Researcher: The target is a bacterial SnoaL-like domain-containing protein.

Target sequence: MQGDDPMNPTEQQVLAAADVLIDAFARHDREAYFAAFAPEASFVFHHVDTPLRSREAYERRWREWERDDGFTVLGCESRERAVQLVGEGTAIFTHAVRTRLRTRAGEDQLDERETIVFARAGRHWLAIHEHLSPAPAA

Starting minibinder: MEDRYLYTEEEAEEDLRELLERFRGRVSYFYLFFARSEFRRMFRAAPDGITESELRRFLRRLERKFEREAERR

Predicted complex (target, then binder):
């Protein structure tokens, strides 16, 4: 019975915010991508040795990758999306993600699991935390 | 007073290169790419160089990460 109900309007808003974030990332649109995060957002990436403690810290790493290596996102496929609402102003978004990336030295794809925590900011939902981990063993 | 040798990025590069070559083709290229990026950033934050213990710790951490990913596939 519960699973047959229409999606909660708040879940729809969070999924729309996730769509904006993922689409900007997939297009390598740095301005739009980083605008999807709150300034105080934090990031835990299995590829980066220490947590990044602000949007600015992550954007600095991104710009270094672009400058030093020609880092470019070629595409991003998002599957198995789920939203868990926590109170009135917080949401946990999870998905399986496949990213295609290029640098001057090569091109490859990477399968990962990603959690993005969104917080309500007025009429908008901004990402406040991203955790990225390897895909499960096959 | 202990006399402590500090490795420059250039001196440590061969150790990194050897590790990355052991895993080429066994993990996604992006594991290798991000490792090199972190290596450069470590030296950027330590312009006078790093100790042997710091270099070994960095390489050991990478190796464990790569071994887990190679086994996952």
């Amino acid at each position: 019975m519960q699973g047959d109900d229409p999606m909660n309007p708040t879940e729809q808003q969070v999924l729309a915010a996730a769509d904006v974030l993922i689409d900007a990332f997939a297009r390598h649109d740095r301005e739009a991508y980083f605008a999807a995060f709150a300034p105080e957002a934090s990031f835990v990436f299995h590829h980066v040795d220490t947590p990044l403690r602000s949007r600015e810290a992550y954007e600095r790493r991104w710009r270094e990758w672009e400058r030093d290596d020609g880092f470019t996102v070629l595409g991003c496929e998002s599957r198995e999306r789920a939203v868990q609402l926590v109170g009135e102003g917080t949401a946990i978004f999870t998905h399986a993600v496949r990213t295609r990336l290029r640098t001057r030295a090569g091109e490859d794809q990477l399968d990962e699991r990603e959690t993005i925590v969104f917080a309500r900011a007025g009429r908008h939902w901004l990402a406040i935390h991203e955790h990225l981990s390897p895909a499960p063993a096959a | 007073m202990e006399d402590r040798y500090l490795y420059t990025e250039e001196e440590a590069e061969e150790d990194l290169r050897e590790l990355l070559e052991r895993f080429r083709g066994r993990v996604s290229y992006f594991y290798l790419f991000f490792a090199r990026s972190e290596f450069r950033r470590m030296f950027r934050a330590a312009p006078d160089g790093i100790t042997e213990s710091e270099l070994r710790r960095f390489l050991r951490r990478l190796e464990r990460k790569f071994e887990r990913e190679a086994e996952r596939r």

Modeller: All structures and binding effects here are model predictions, and experiments might show something different.

Researcher: The first step is I50V, at a binder loop residue with no steady target contact. Is binding predicted to survive intact?

Modeller: Yes, and it improves, so this becomes the reference, the design to beat. V50 makes no steady contact either. Removing one methyl group may affect how the binder itself packs, but the contacts don't explain the gain.

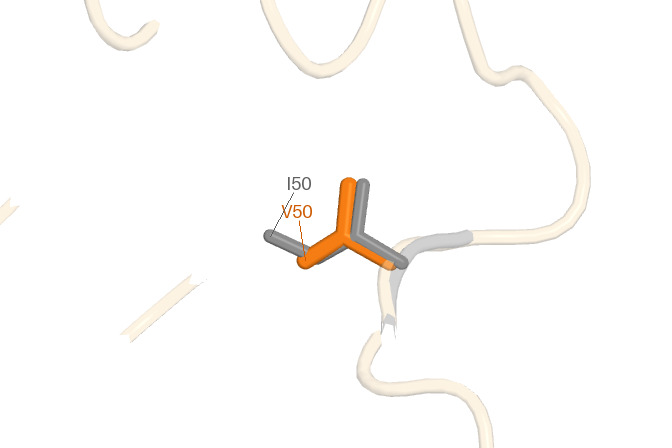
I50V, with no target residue near enough to draw; close-ups show old side chains in gray, new ones in orange and target residues in blue. Only one of the repeated predictions is pictured each time, with dashes for its possible hydrogen bonds; the description keeps to bonds found in a majority of the models.

Researcher: Next come Y31I, F33W and R40Y in the binder's second helix. Y31 packs against target H46 and L110, F33 against target W65, D69, F71 and T103, and R40 forms salt bridges with target D68 and D69. Does predicted affinity fall or rise?

Modeller: It falls sharply, and the binder has no reliable placement. Tryptophan may crowd the F33 site, and tyrosine cannot replace arginine's charge, but the three effects can't be separated.

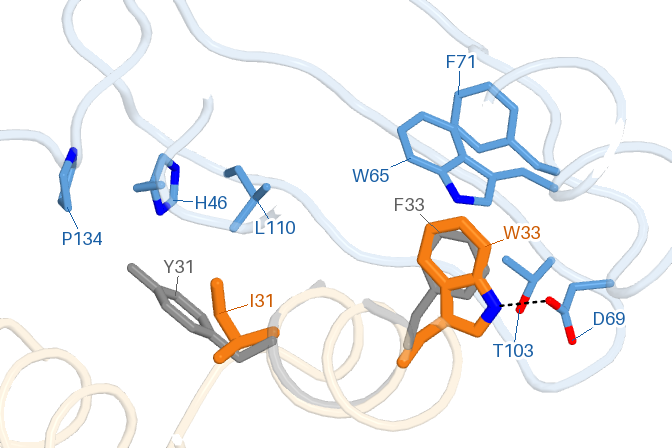
F33W and Y31I, with target H46, W65, D69, F71, T103 and L110.

Researcher: Binder E38 lies against target V48 and D49, hydrogen-bonds to the D49 backbone despite their like charges, and forms a salt bridge with target R61. With E38P, would the complex be more or less stable?

Modeller: Much less stable, the model predicts, with no convincing binding arrangement. Proline removes the carboxylate and tends to break helices, so it probably harms both the contacts and the helix presenting them.

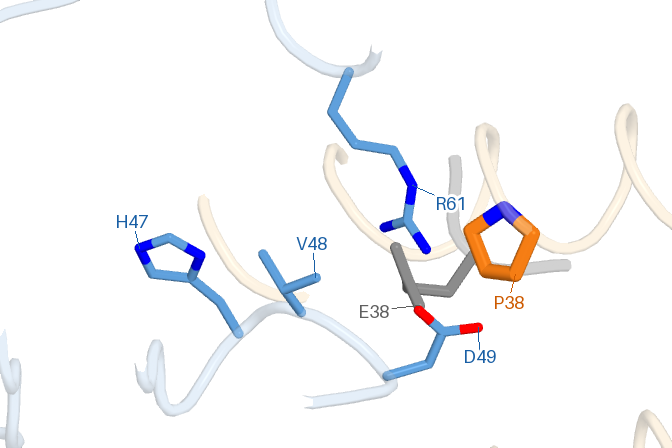
E38P, with target H47, V48, D49 and R61.

Researcher: Binder S28, in the loop before that helix, hydrogen-bonds to target D108 and the Q109 backbone. Would S28F bind weaker or stronger?

Modeller: Far weaker, most likely; the prediction cannot settle on a complex. Phenylalanine has no hydroxyl for those bonds, and its ring may not fit so close to the target strand.

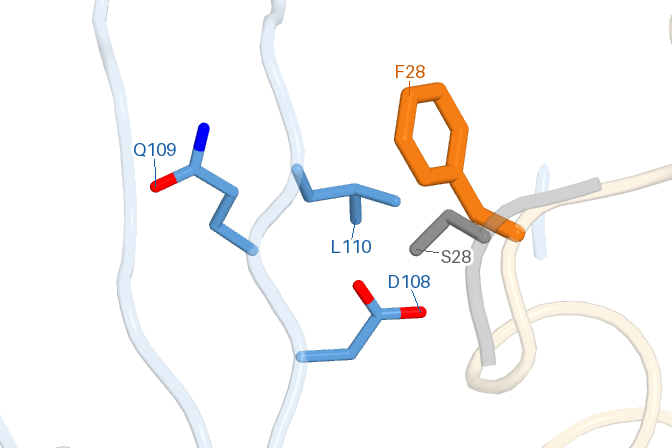
S28F, with target D108, Q109 and L110.

Researcher: Now S28L, Y29L and R72W. S28 makes those same bonds. Y29 hydrogen-bonds to target T103 and, through its backbone, D108, touching both along with A105 and G106. R72, in the third helix, lies against target P136 and A137 and bonds to the P136 backbone. Does binding survive?

Modeller: No, it is predicted to weaken greatly, leaving the binder's position uncertain. Losing the serine hydroxyl again is a plausible cause, though either other mutation could contribute.

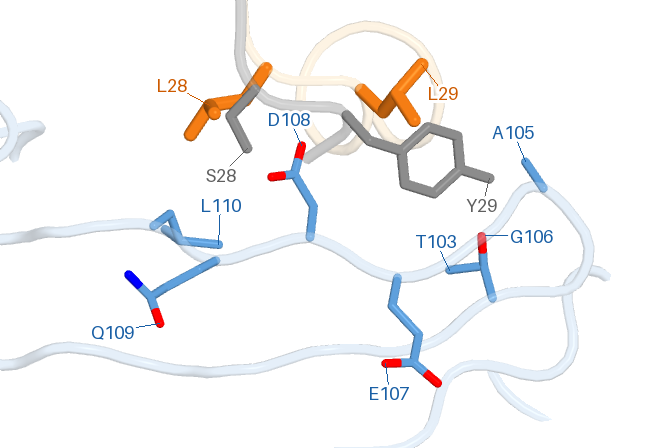
Y29L and S28L, with target T103, A105, G106, D108 and Q109.

Researcher: Binder K65, also in the third helix, hydrogen-bonds to the backbone of target H46. Does K65A lose or gain affinity?

Modeller: It loses predicted affinity, so K65 stays. Alanine makes no steady contact. Binder R72 picks up target A135, but S28 loses its bond to target D108, and Y29 its packing on T103 and G106. The lysine may help hold the whole binder in position.

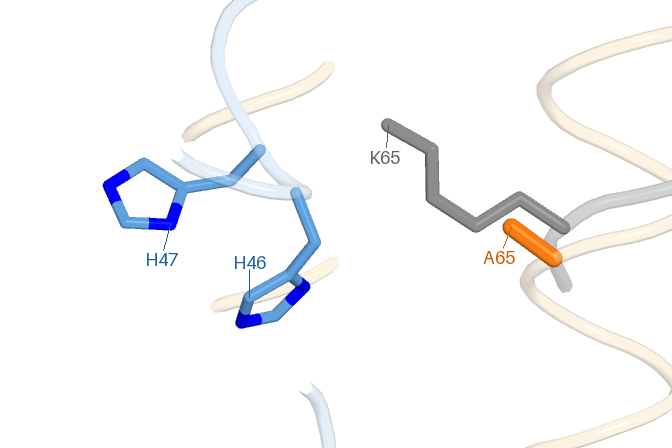
K65A, with target H46 and H47.

Researcher: E38Q changes the binder glutamate that meets target V48, D49 and R61. Would the complex be more or less stable?

Modeller: Much less stable in the prediction. Q38 still touches target D49 and bonds to the H47 backbone, but the salt bridge to target R61 is gone. The binder's own R61 also loses its bridge to target D49, and F30 and R72 lose some packing. Glutamine is nearly glutamate's shape, which suggests the charge matters, even beside an aspartate.

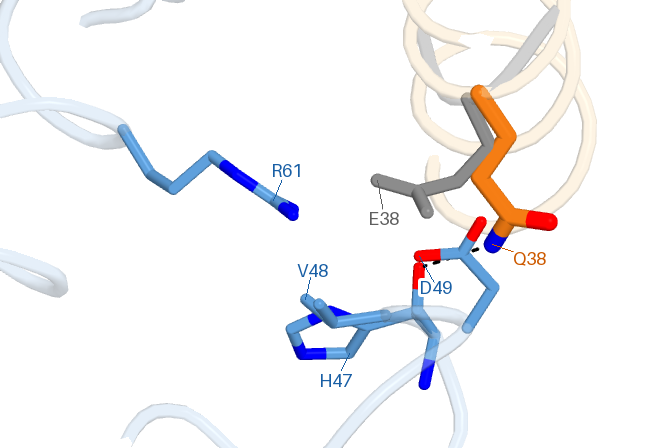
E38Q, with target H47, V48, D49 and R61.

Researcher: Consider F30Y, E38S and R61F. Binder F30 packs on target T99, R100, L101, D108, Q109 and L110. Binder E38 pairs with target R61, and binder R61 with target D49. Weaker or stronger?

Modeller: Far weaker, by prediction, with no dependable bound structure. Two salt-bridging side chains go at once, and the earlier results make E38S a suspect. This says little about tyrosine at position 30 by itself.

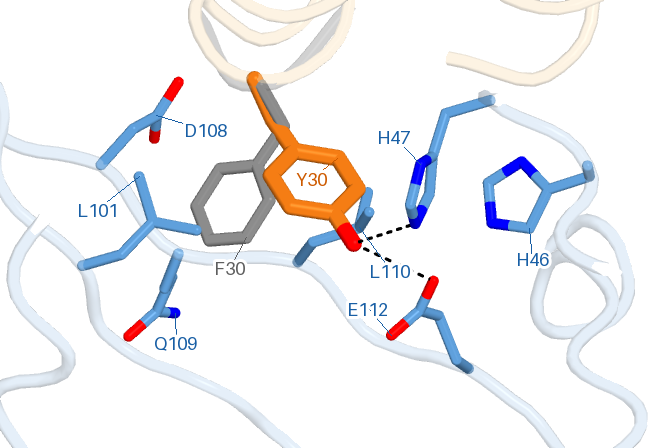
F30Y, with target L101, D108, Q109 and L110.

Researcher: Next are Y29I, F30T and R41Y. Y29 and F30 cover the target strands around T103 and D108. Binder R41 forms a salt bridge with target E64 and lies against the like-charged target R61. Does binding survive intact?

Modeller: Yes, and the model has it improving, so all three enter the reference. I29 packs on target A105, G106 and D108. T30 hydrogen-bonds to D108 through both backbone and side chain, and touches L110. Y41 still lies against target R61, without the repulsion or the E64 bridge. Binder S28 loses its bond to target Q109, and Y31 its packing on H46 and L110. A better polar fit at D108 and relief of repulsion may outweigh the losses, but no single mutation can take the credit.

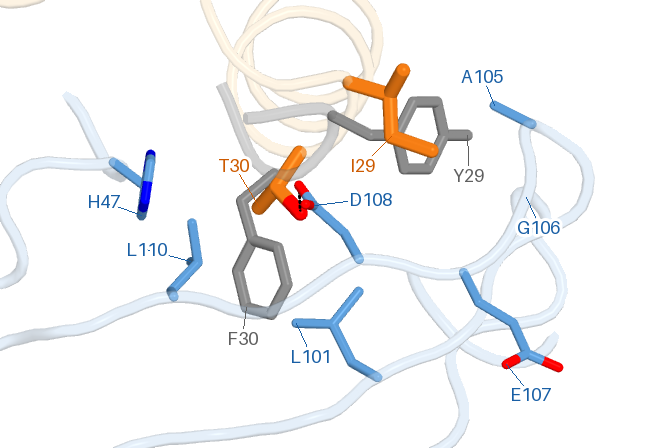
F30T and Y29I, with target L101, A105, G106, D108 and L110.

Researcher: What about I29A, F34M and S37N? I29 touches target A105, G106 and D108, F34 packs on target H47 and W65, and S37 hydrogen-bonds to W65. Is affinity lost or gained?

Modeller: A large loss is predicted. A29 has only a backbone bond to target D108. M34 keeps the same partners, while N37 bonds to target R61 and W65 and packs on W65. Binder Y31 gains contact with target H46 as K65 loses its bond there. The new bonds evidently don't compensate, perhaps because packing is poorer at 29 and 34 or asparagine is too large at 37.

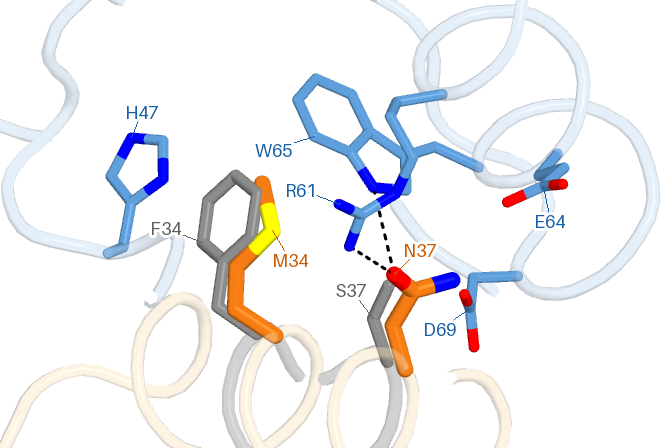
S37N and F34M, with target H47, R61 and W65.

Researcher: Binder T30 hydrogen-bonds to target D108 and packs against it and L110. Would T30R make the complex more or less stable?

Modeller: Much less stable, as modelled, and no trustworthy arrangement emerges. Arginine might seem a natural partner for aspartate, but it may be unable to reproduce threonine's short-range bond. Size alone is an unlikely explanation, since phenylalanine fitted here earlier.

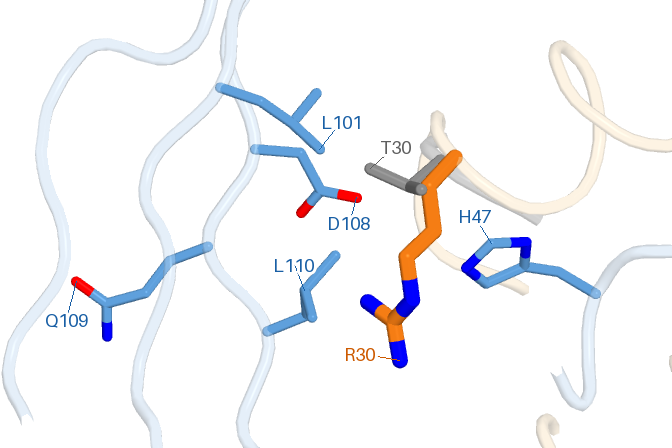
T30R, with target L101, D108, Q109 and L110.

Researcher: Binder R68, in the third helix, has no steady target contact. Would R68E bind weaker or stronger?

Modeller: Probably neither; the predictions are roughly equal, and the reference keeps R68. E68 also stays clear of the target, which may be why reversing the charge is tolerated. Binder K65 gains a salt bridge to target D49, with no evident benefit.

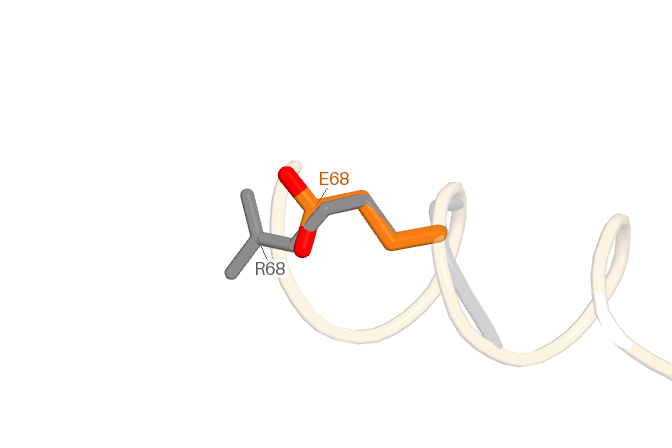
R68E, with no target residue near enough to draw.

Researcher: Take F33Y, E38F and R40M. F33 sits among target W65, D69, F71 and T103, E38 pairs with target R61, and R40 with target D69. Does binding survive intact?

Modeller: No, predicted binding weakens drastically, and the model cannot place the binder with confidence. Two charged side chains facing the target helix become hydrophobic. Losing E38 could be enough, so the added hydroxyl at 33 can't be judged.

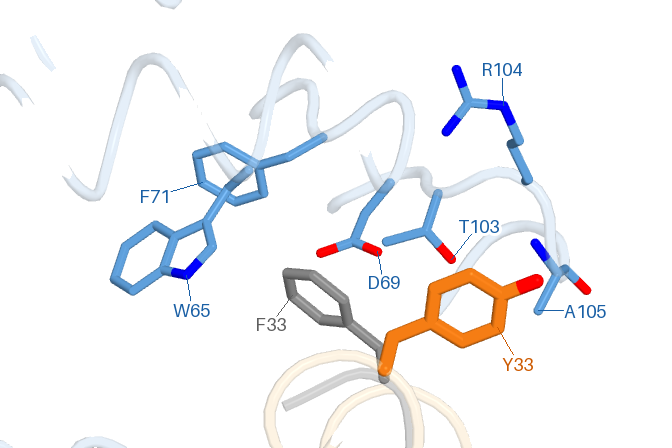
F33Y, with target W65, D69, F71 and T103.

Researcher: Now I29G, Y31F and F33L. I29 lies on target A105, G106 and D108, Y31 on target H47, and F33 in its site beside target W65. Does affinity fall or rise?

Modeller: It is predicted to fall. G29 only grazes target A105, and F31 only grazes H46. L33 touches target D69, T103 and A105 but misses the aromatic W65 and F71. Binder T30 also loses its backbone bond to target D108 and its packing on L110. Smaller side chains probably leave this surface underfilled, though the blame can't be divided.

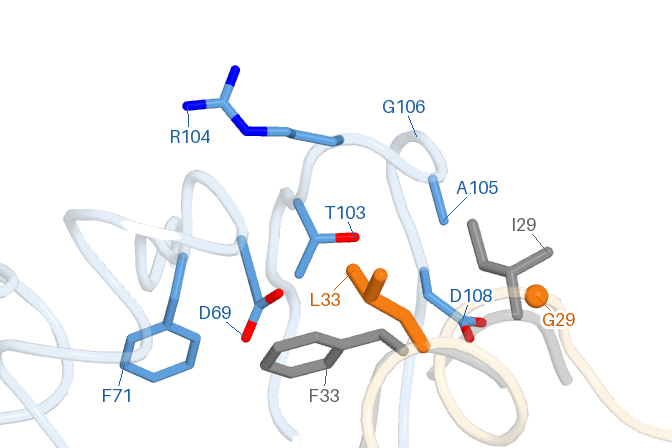
F33L and I29G, with target D69, F71, T103, A105, G106 and D108.

Researcher: Then I29T, Y31A and D48E. I29 and Y31 have those same contacts, and binder D48 is a loop residue with no steady target partner. More or less stable?

Modeller: Less stable, according to the model. T29 keeps only target A105, and neither A31 nor E48 holds a contact. Binder K65 trades its bond to target H46 for a bridge to D49, and R72 loses a bond to the target A135 backbone. Reduced packing at 29 and 31 is a plausible cause, though neither is isolated.

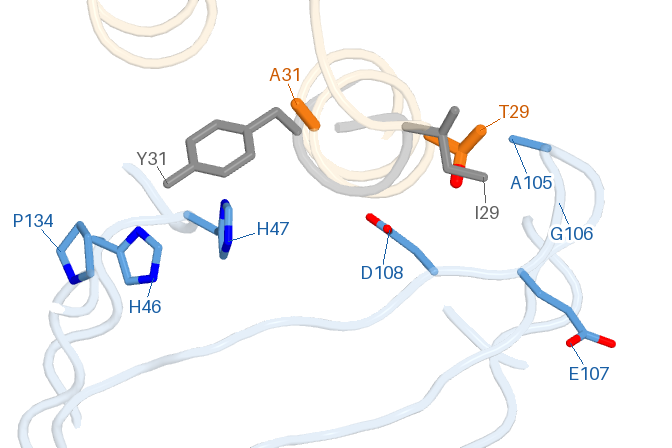
I29T and Y31A, with target H46, H47, A105, G106 and D108.

Researcher: Binder S37 hydrogen-bonds to target W65. Would S37L bind weaker or stronger?

Modeller: Much weaker, most likely. L37 packs against W65 but cannot make the bond, and binder F33 loses its own contact with that tryptophan. The variant containing asparagine here also fared badly despite keeping a bond, so the site seems to need something small as well as polar.

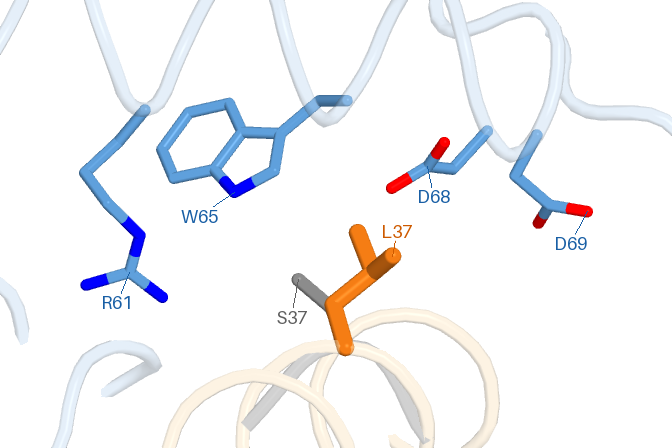
S37L, with target R61, W65, D68 and D69.

Researcher: Binder L16, in the first helix, has no steady target contact. Does binding survive L16F intact?

Modeller: Yes, and it is predicted to improve, so F16 joins the reference. It makes no steady contact either, although binder R40 now packs on target D68. The larger ring might firm up the binder's core and adjust the binding helix, but that is an inference.

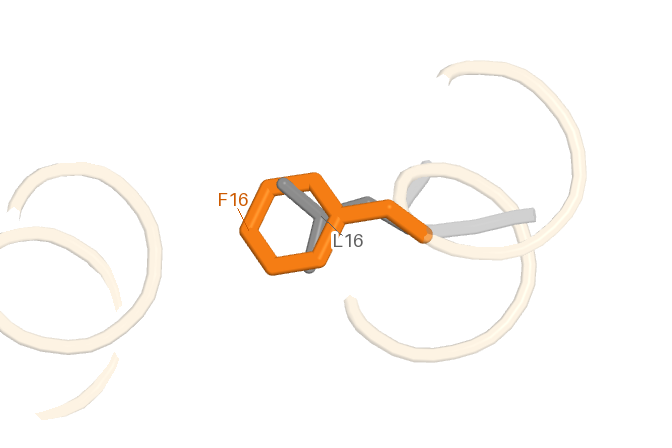
L16F, with no target residue near enough to draw.

Researcher: Binder R72 lies along target P134, P136 and A137 and hydrogen-bonds to the A135 backbone. Does R72L lose or gain affinity?

Modeller: It loses affinity in the prediction, so R72 stays. L72 just brushes target A137, and binder I29 loses contact with target A105. Arginine probably suits the target's proline-rich tail because its long chain can lie along the rings while its tip bonds to the backbone.

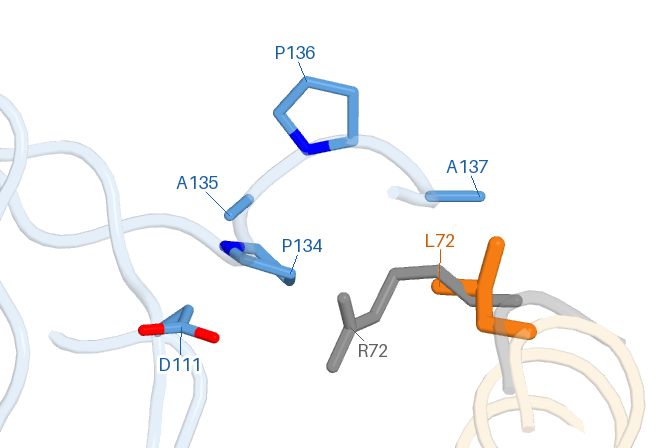
R72L, with target P134, A135, P136 and A137.

Researcher: Which design is best overall?

Modeller: The one carrying L16F, Y29I, F30T, R41Y and I50V. Its predicted binding is far better than the starting design's, and its interface is modelled with confidence.

Final sequence: MEDRYLYTEEEAEEDFRELLERFRGRVSITYLFFARSEFRYMFRAAPDGVTESELRRFLRRLERKFEREAERR

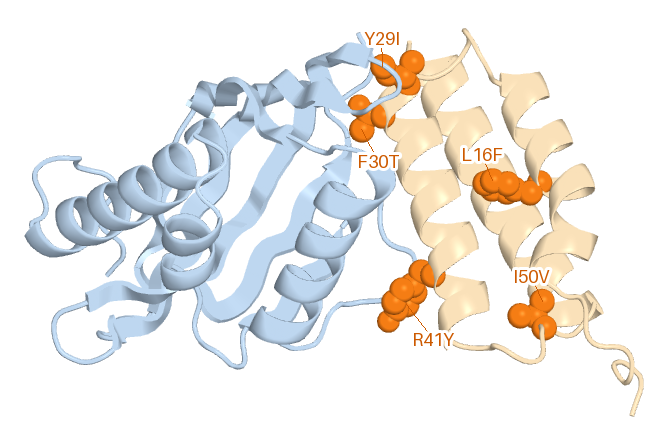
The whole final complex, with the target pale blue, the binder pale orange and side chains that differ from the start as orange spheres.

Researcher: What does this target want from a binder?

Modeller: The predictions favor an interface carried by the binder's second helix and the loop before it. Single mutations point to a serine at 28 and a threonine at 30 bonding to target D108, a small hydroxyl at 37 for target W65, and a glutamate at 38 pairing with target R61. From the third helix, they favor long basic side chains at 65 and 72, reaching the target backbone at H46 and the tail.

Combined mutations suggest, less firmly, isoleucine at 29 against target A105 and G106, and aromatic rings at 31, 33 and 34 against target H46, H47, W65 and F71. They also support arginine at 40 for target D68 and D69, and tyrosine at 41 beside target R61. Away from the interface, F16 and V50 are favored.

The predictions argue against bulky hydrophobic groups at 28 or 37, arginine at 30, removing the charge at 38, and shrinking the side chains that pack against the target.